# Substitutions in a minibinder against the chromophore lyase CpcS/CpeS

Target, CpcS/CpeS from Cyanobacteriota: MSEPTFPPADPAAFLALCSGEWMSLRSGFELSSSGDDDWHSSERGTVMVRSAPAEPGELGRLSVEAPGGLTTSLVFEQGGALSIQHGSDLQTGLWRFWPDGSFELILQQTDGLEVQERIWFTRPNLRLRSTTAVDSSGQPVQGSFSTDIRKVSKPAA

Starting binder, 63 residues: DIFKEQEQKVYNLVKKYGNDKKPKDFNDWYQYVKNMTKSTARLLAKEAGESKKTQEEWANDLD

The site lay mostly on the target's β-strands, with loops at its edges. In the starting design, binder helix 1 ran across target W120, F145, T132 and P140. Helix 2 stretched from target F29 and W39 to M23, T147 and I149, and helix 3 met the target around R123 and N125.

All structures and binding effects described here were computed, and none was measured. Each mutant was made from the incumbent, the best design up to that point, and compared with it. Substitutions always refer to the binder.

## 1. D61Y

D61Y was predicted to weaken binding greatly, and the starting design stayed the incumbent. Binder D61, in helix 3, had rested against target T122 and R123 and formed a salt bridge with the arginine. With tyrosine there, the binder could not be placed reliably on the target. Tyrosine is neutral and much larger, so either the lost charge pair or crowding could have been responsible.

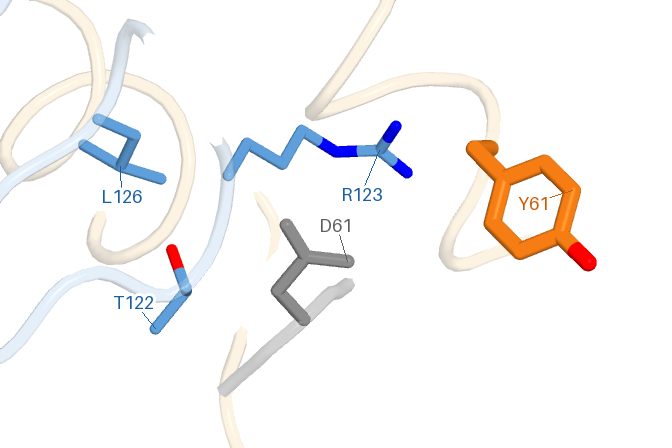
D61Y laid onto the earlier design's pose, with the old side chain in gray, the new one in orange and target T122, R123 and L126 in blue. In every panel, a dashed line is a polar contact in that particular model; the text follows the consensus of the predictions, so the two can differ.

## 2. E50Y

The E50Y mutant outperformed the starting design in silico by a wide margin and became the incumbent. The glutamate, in a binder loop, had only grazed target V152. Tyrosine lay against target I149 and V152 and hydrogen-bonded to N125 and the backbone of R150. It probably suited this patch because its ring can cover nonpolar side chains while its hydroxyl reaches polar partners. Nearby, binder D61 lost its packing against target R123 but kept the salt bridge.

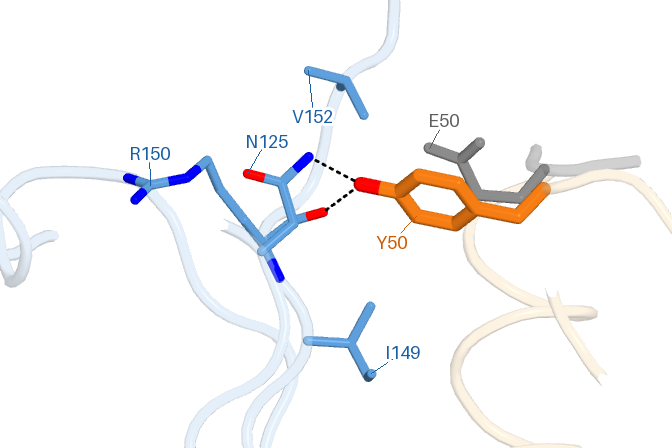
E50Y beside target N125, I149, R150 and V152.

## 3. D61R

D61R was predicted to destabilize the complex severely and was dropped. The aspartate's salt bridge to target R123 was gone, and the model gave no dependable binding arrangement. A positive side chain facing an arginine would be expected to turn attraction into repulsion.

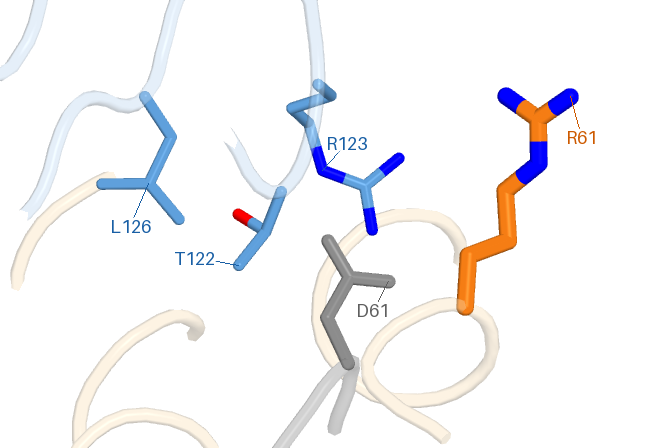
D61R with target T122, R123 and L126.

## 4. D61A

With D61A, the binder was predicted to bind far more weakly, so D61 was retained. Again the salt bridge to target R123 was removed and the binder's placement became uncertain. Alanine brings neither bulk nor positive charge, which makes loss of the carboxylate the simplest explanation common to tyrosine, arginine and alanine.

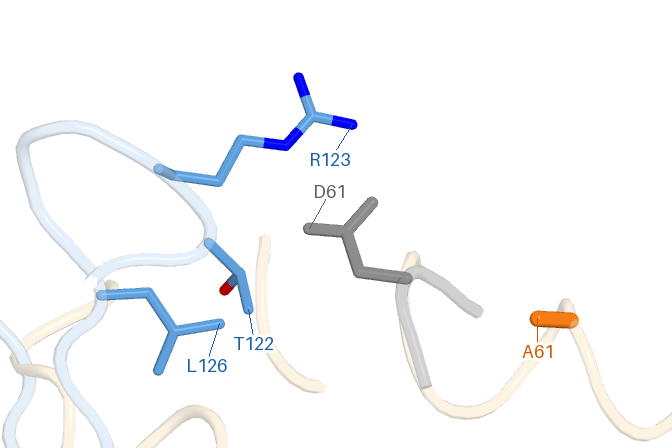
D61A laid onto the earlier design's pose, near target T122, R123 and L126.

## 5. Y50M

Y50M underperformed the incumbent heavily in silico, and the tyrosine stayed. Binder Y50 had combined nonpolar contact at target I149 and V152 with hydrogen bonds to N125 and the R150 backbone. The mutant yielded no trustworthy complex from which to read contacts. Methionine is hydrophobic too, so the ring shape, the hydroxyl or both appeared to matter.

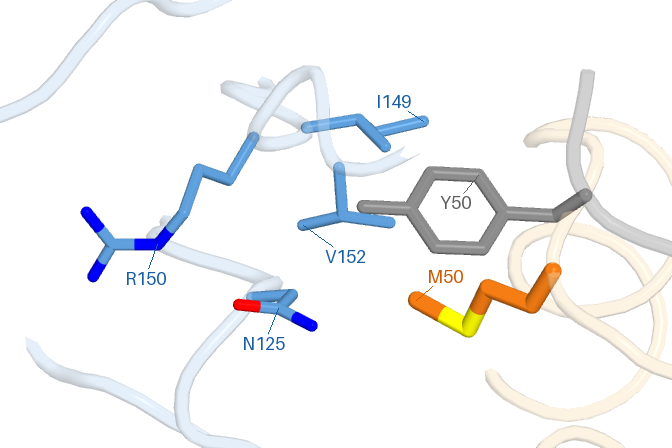
Y50M beside target N125, I149, R150 and V152.

## 6. E7V

E7V was predicted to strengthen binding and was carried forward with E50Y. In helix 1, the glutamate had hydrogen-bonded to target S130 and leaned on F145. Valine kept only the F145 contact. The packing around that target ring also shifted, as binder V10, W29 and M36 came into contact with it while F3 and T37 lost contact. A compact nonpolar group was plausibly a better neighbor for phenylalanine than a carboxylate, even at the cost of a hydrogen bond.

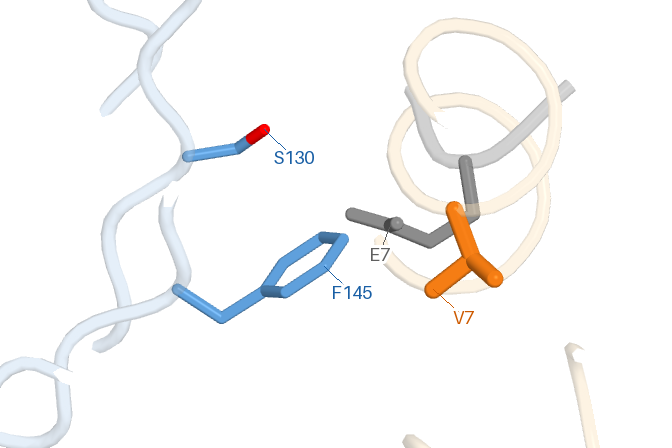
E7V with target S130 and F145.

## 7. N19K

N19K left predicted binding about unchanged and was not adopted. The asparagine, in a binder loop, had no consistent partner on the target, whereas lysine reached target S33. A flexible side chain touching a loop at the rim of the site may simply have added too little.

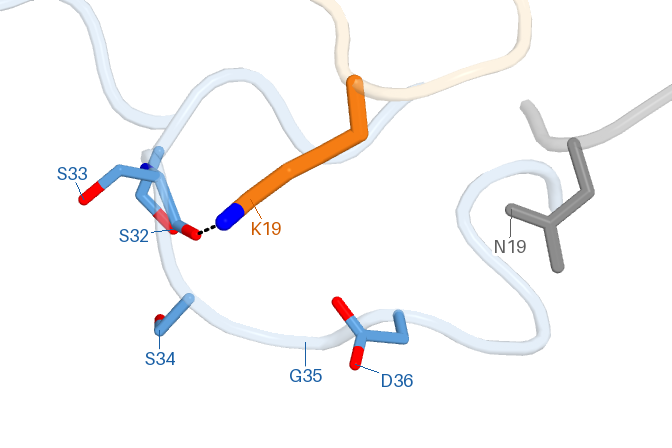
N19K near target S32, S33, S34, G35 and D36, with the old binder laid onto the new pose.

## 8. Y17A

The Y17A mutant was predicted to bind more tightly and took over as the incumbent. Although binder Y17 had touched target P140 in the starting design, by this stage it made no lasting contact. Alanine settled against target L31 and P140. Its neighbor, binder K16, gained contact with P140 and a hydrogen bond to the target backbone at G138, while binder M36 left target F145. The smaller, helix-favoring residue may have let this end of helix 1 sit closer to the target's loops.

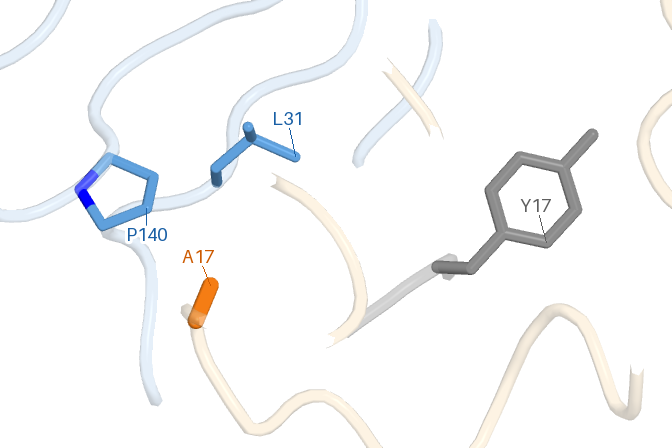
Y17A near target L31 and P140, with the old binder laid onto the new pose.

## 9. A41I

A41I performed on a par with the incumbent in silico and was set aside. The alanine, in helix 2, had only skimmed target T147 and I149. Isoleucine reached target L126, but binder Y32 lost its hydrogen bond to target H40, and binder T37 its contact with target L128. The gain and the losses may have cancelled.

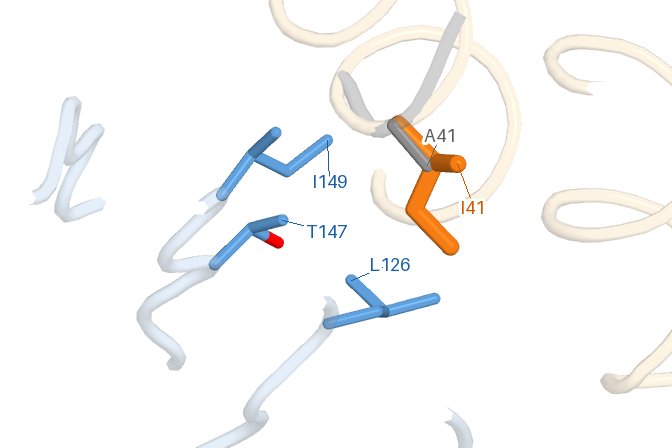
A41I with target L126, T147 and I149.

## 10. L13M

The predicted stability of the complex hardly moved with L13M, so leucine remained. Both side chains reached from helix 1 to target T132 and P140, with methionine exchanging target V134 for L31. Binder Q6 gained a hydrogen bond to target S130 and binder K9 a contact with T132, while the bond from binder Y32 to target H40 disappeared. This surface seemed to accept either of these similarly sized hydrophobic residues.

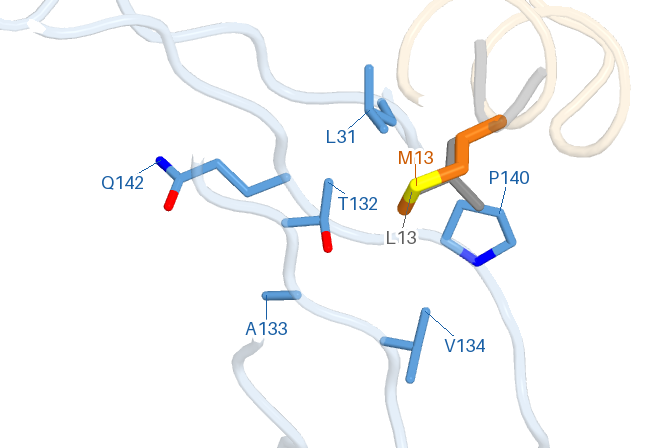
L13M among target L31, T132, V134 and P140.

## 11. Q6E

Q6E was predicted neither to strengthen nor to weaken binding appreciably, and the incumbent stood. Glutamate preserved the glutamine's contacts from helix 1 to target R118, W120 and S130, adding a salt bridge to R118 and a hydrogen bond to S130. Binder E5 also paired with R118. Against that, binder K9 lost its hydrogen bond to target Q116, and binder I2 and T37 parted from target S102 and L128, respectively. Those losses, or the cost of stripping water from a charge, could have offset the new polar contacts.

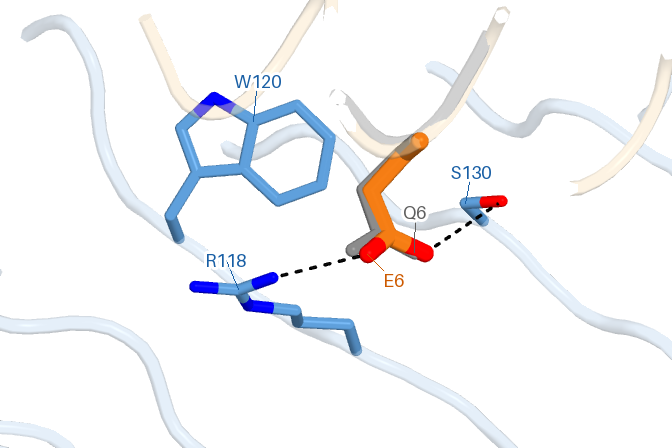
Q6E with target R118, W120 and S130.

## 12. N19K

N19K, now in the background containing Y17A, again roughly matched the incumbent in silico and was left out. The asparagine had brushed target E30, L31 and S33. Lysine lay along target L31 and W39 and hydrogen-bonded to the S33 backbone, and binder I2 picked up target R118. These added contacts did not explain the neutral result.

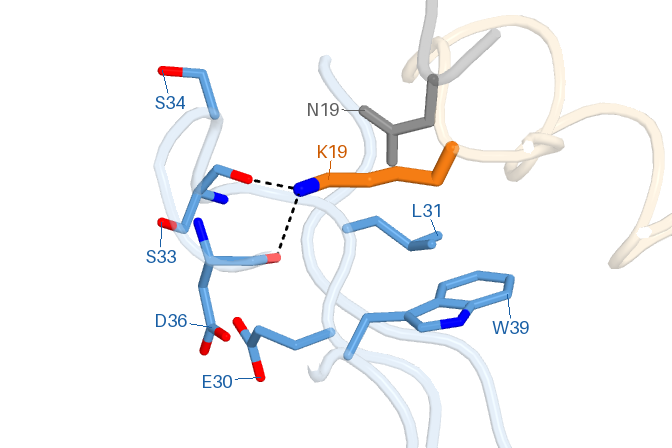
N19K near target E30, L31, S33 and W39.

## 13. V7M

V7M was predicted to destabilize the complex, and valine was kept. Methionine still touched target F145, but contacts along helix 2 changed. Binder Y32 and M36 both lost target F29, and Y32 lost its hydrogen bond to target H40, which M36 now touched. The longer side chain may have disturbed the neighboring helix, suggesting that position 7 depended on size as well as nonpolar character.

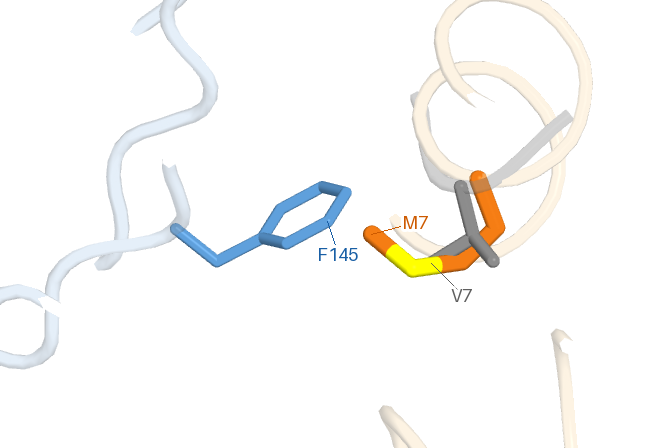
V7M beside target F145.

## 14. I2L

The I2L mutant was predicted to bind about as tightly as the incumbent and did not replace it. At the start of helix 1, isoleucine had contacted target D100, S102 and W120. Leucine held on to W120 and traded the others for R118, while binder T37 lost target L128. Either isomer apparently covered the tryptophan adequately.

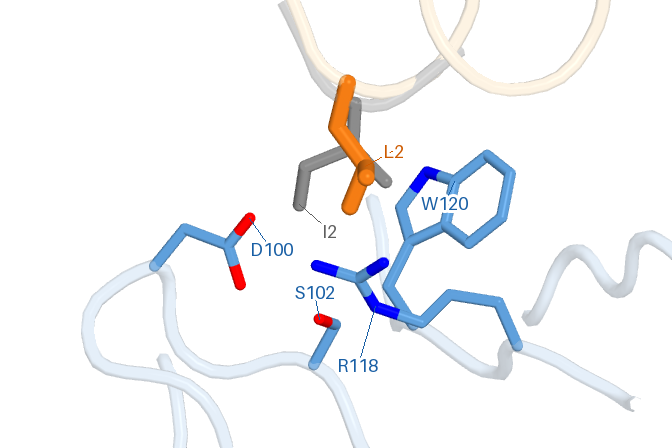
I2L with target D100, S102, R118 and W120.

## 15. A41S

A41S made no clear difference to predicted binding and was not carried forward. Like alanine, serine made only glancing contact with target T147 and I149, and it also grazed L126. Binder M36 regained target F145, and binder Y32 lost its hydrogen bond to target H40. The position seemed loosely enough engaged to tolerate a small polar group.

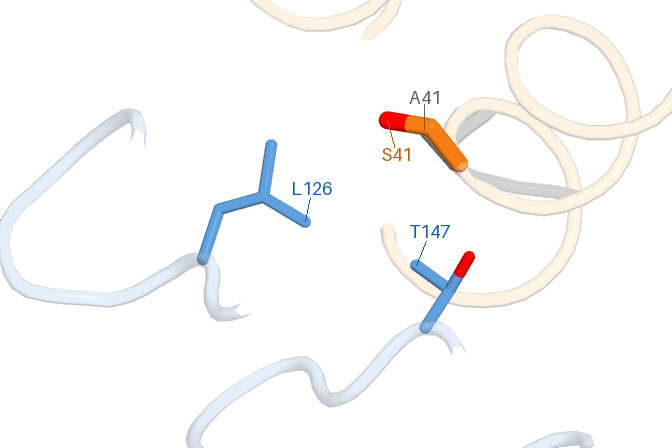
A41S near target L126 and T147.

## 16. A41G

In silico, A41G came out about level with the incumbent, which kept its alanine. Glycine likewise remained at the fringe of target T147 and I149, and binder M36 and Y32 changed as they had with serine. Since isoleucine, serine and glycine all fared much like alanine, this side chain probably contributed little.

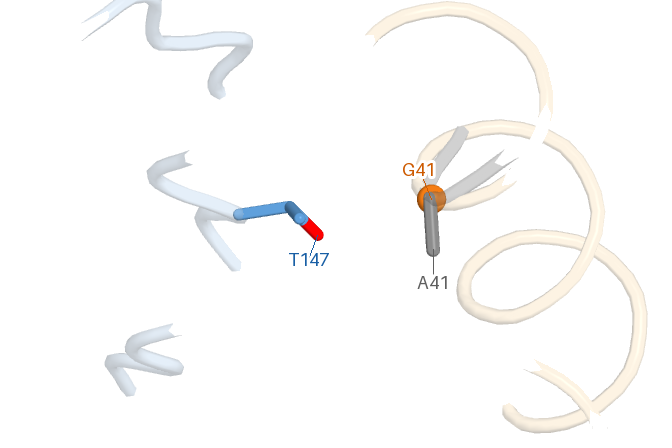
A41G near target T147.

## The best design

The best design was E7V/Y17A/E50Y, the incumbent from mutant 8 onward. It far outperformed the starting design in silico, and its interface was predicted with confidence.

Final sequence: DIFKEQVQKVYNLVKKAGNDKKPKDFNDWYQYVKNMTKSTARLLAKEAGYSKKTQEEWANDLD

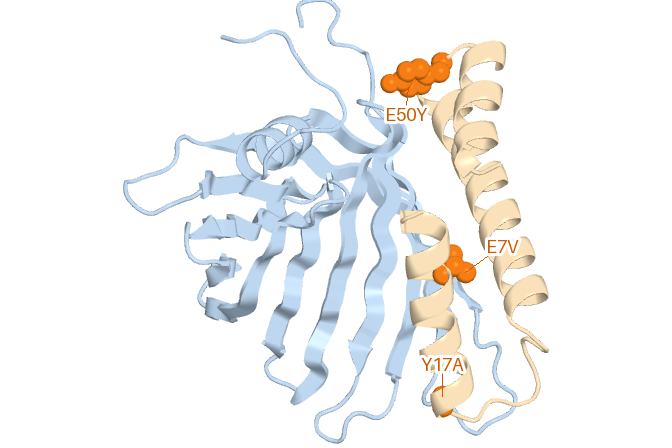
The whole final complex, with the target in pale blue, the binder in pale orange and the E7V/Y17A/E50Y side chains as orange spheres.

## What this target wants from a binder

The predictions depended most on two of the binder positions tested. At 61 they favored aspartate, paired with target R123. At 50 they favored tyrosine, covering target I149 and V152 while hydrogen-bonding to N125 and the R150 backbone. Along helix 1 they preferred compact nonpolar side chains, with valine at 7 against target F145 and alanine at 17 against L31 and P140.

Binder F3, W29, L44 and W58 supplied further hydrophobic contact in the model, but they were never substituted, so their importance was untested. Positions 2, 6, 13, 19 and 41 tolerated the alternatives tried without clear benefit, even where new contacts appeared.

The predictions argued most strongly against removing the negative charge at 61 or replacing the tyrosine at 50. They also disfavored glutamate or the longer methionine at 7, and a bulky tyrosine at 17.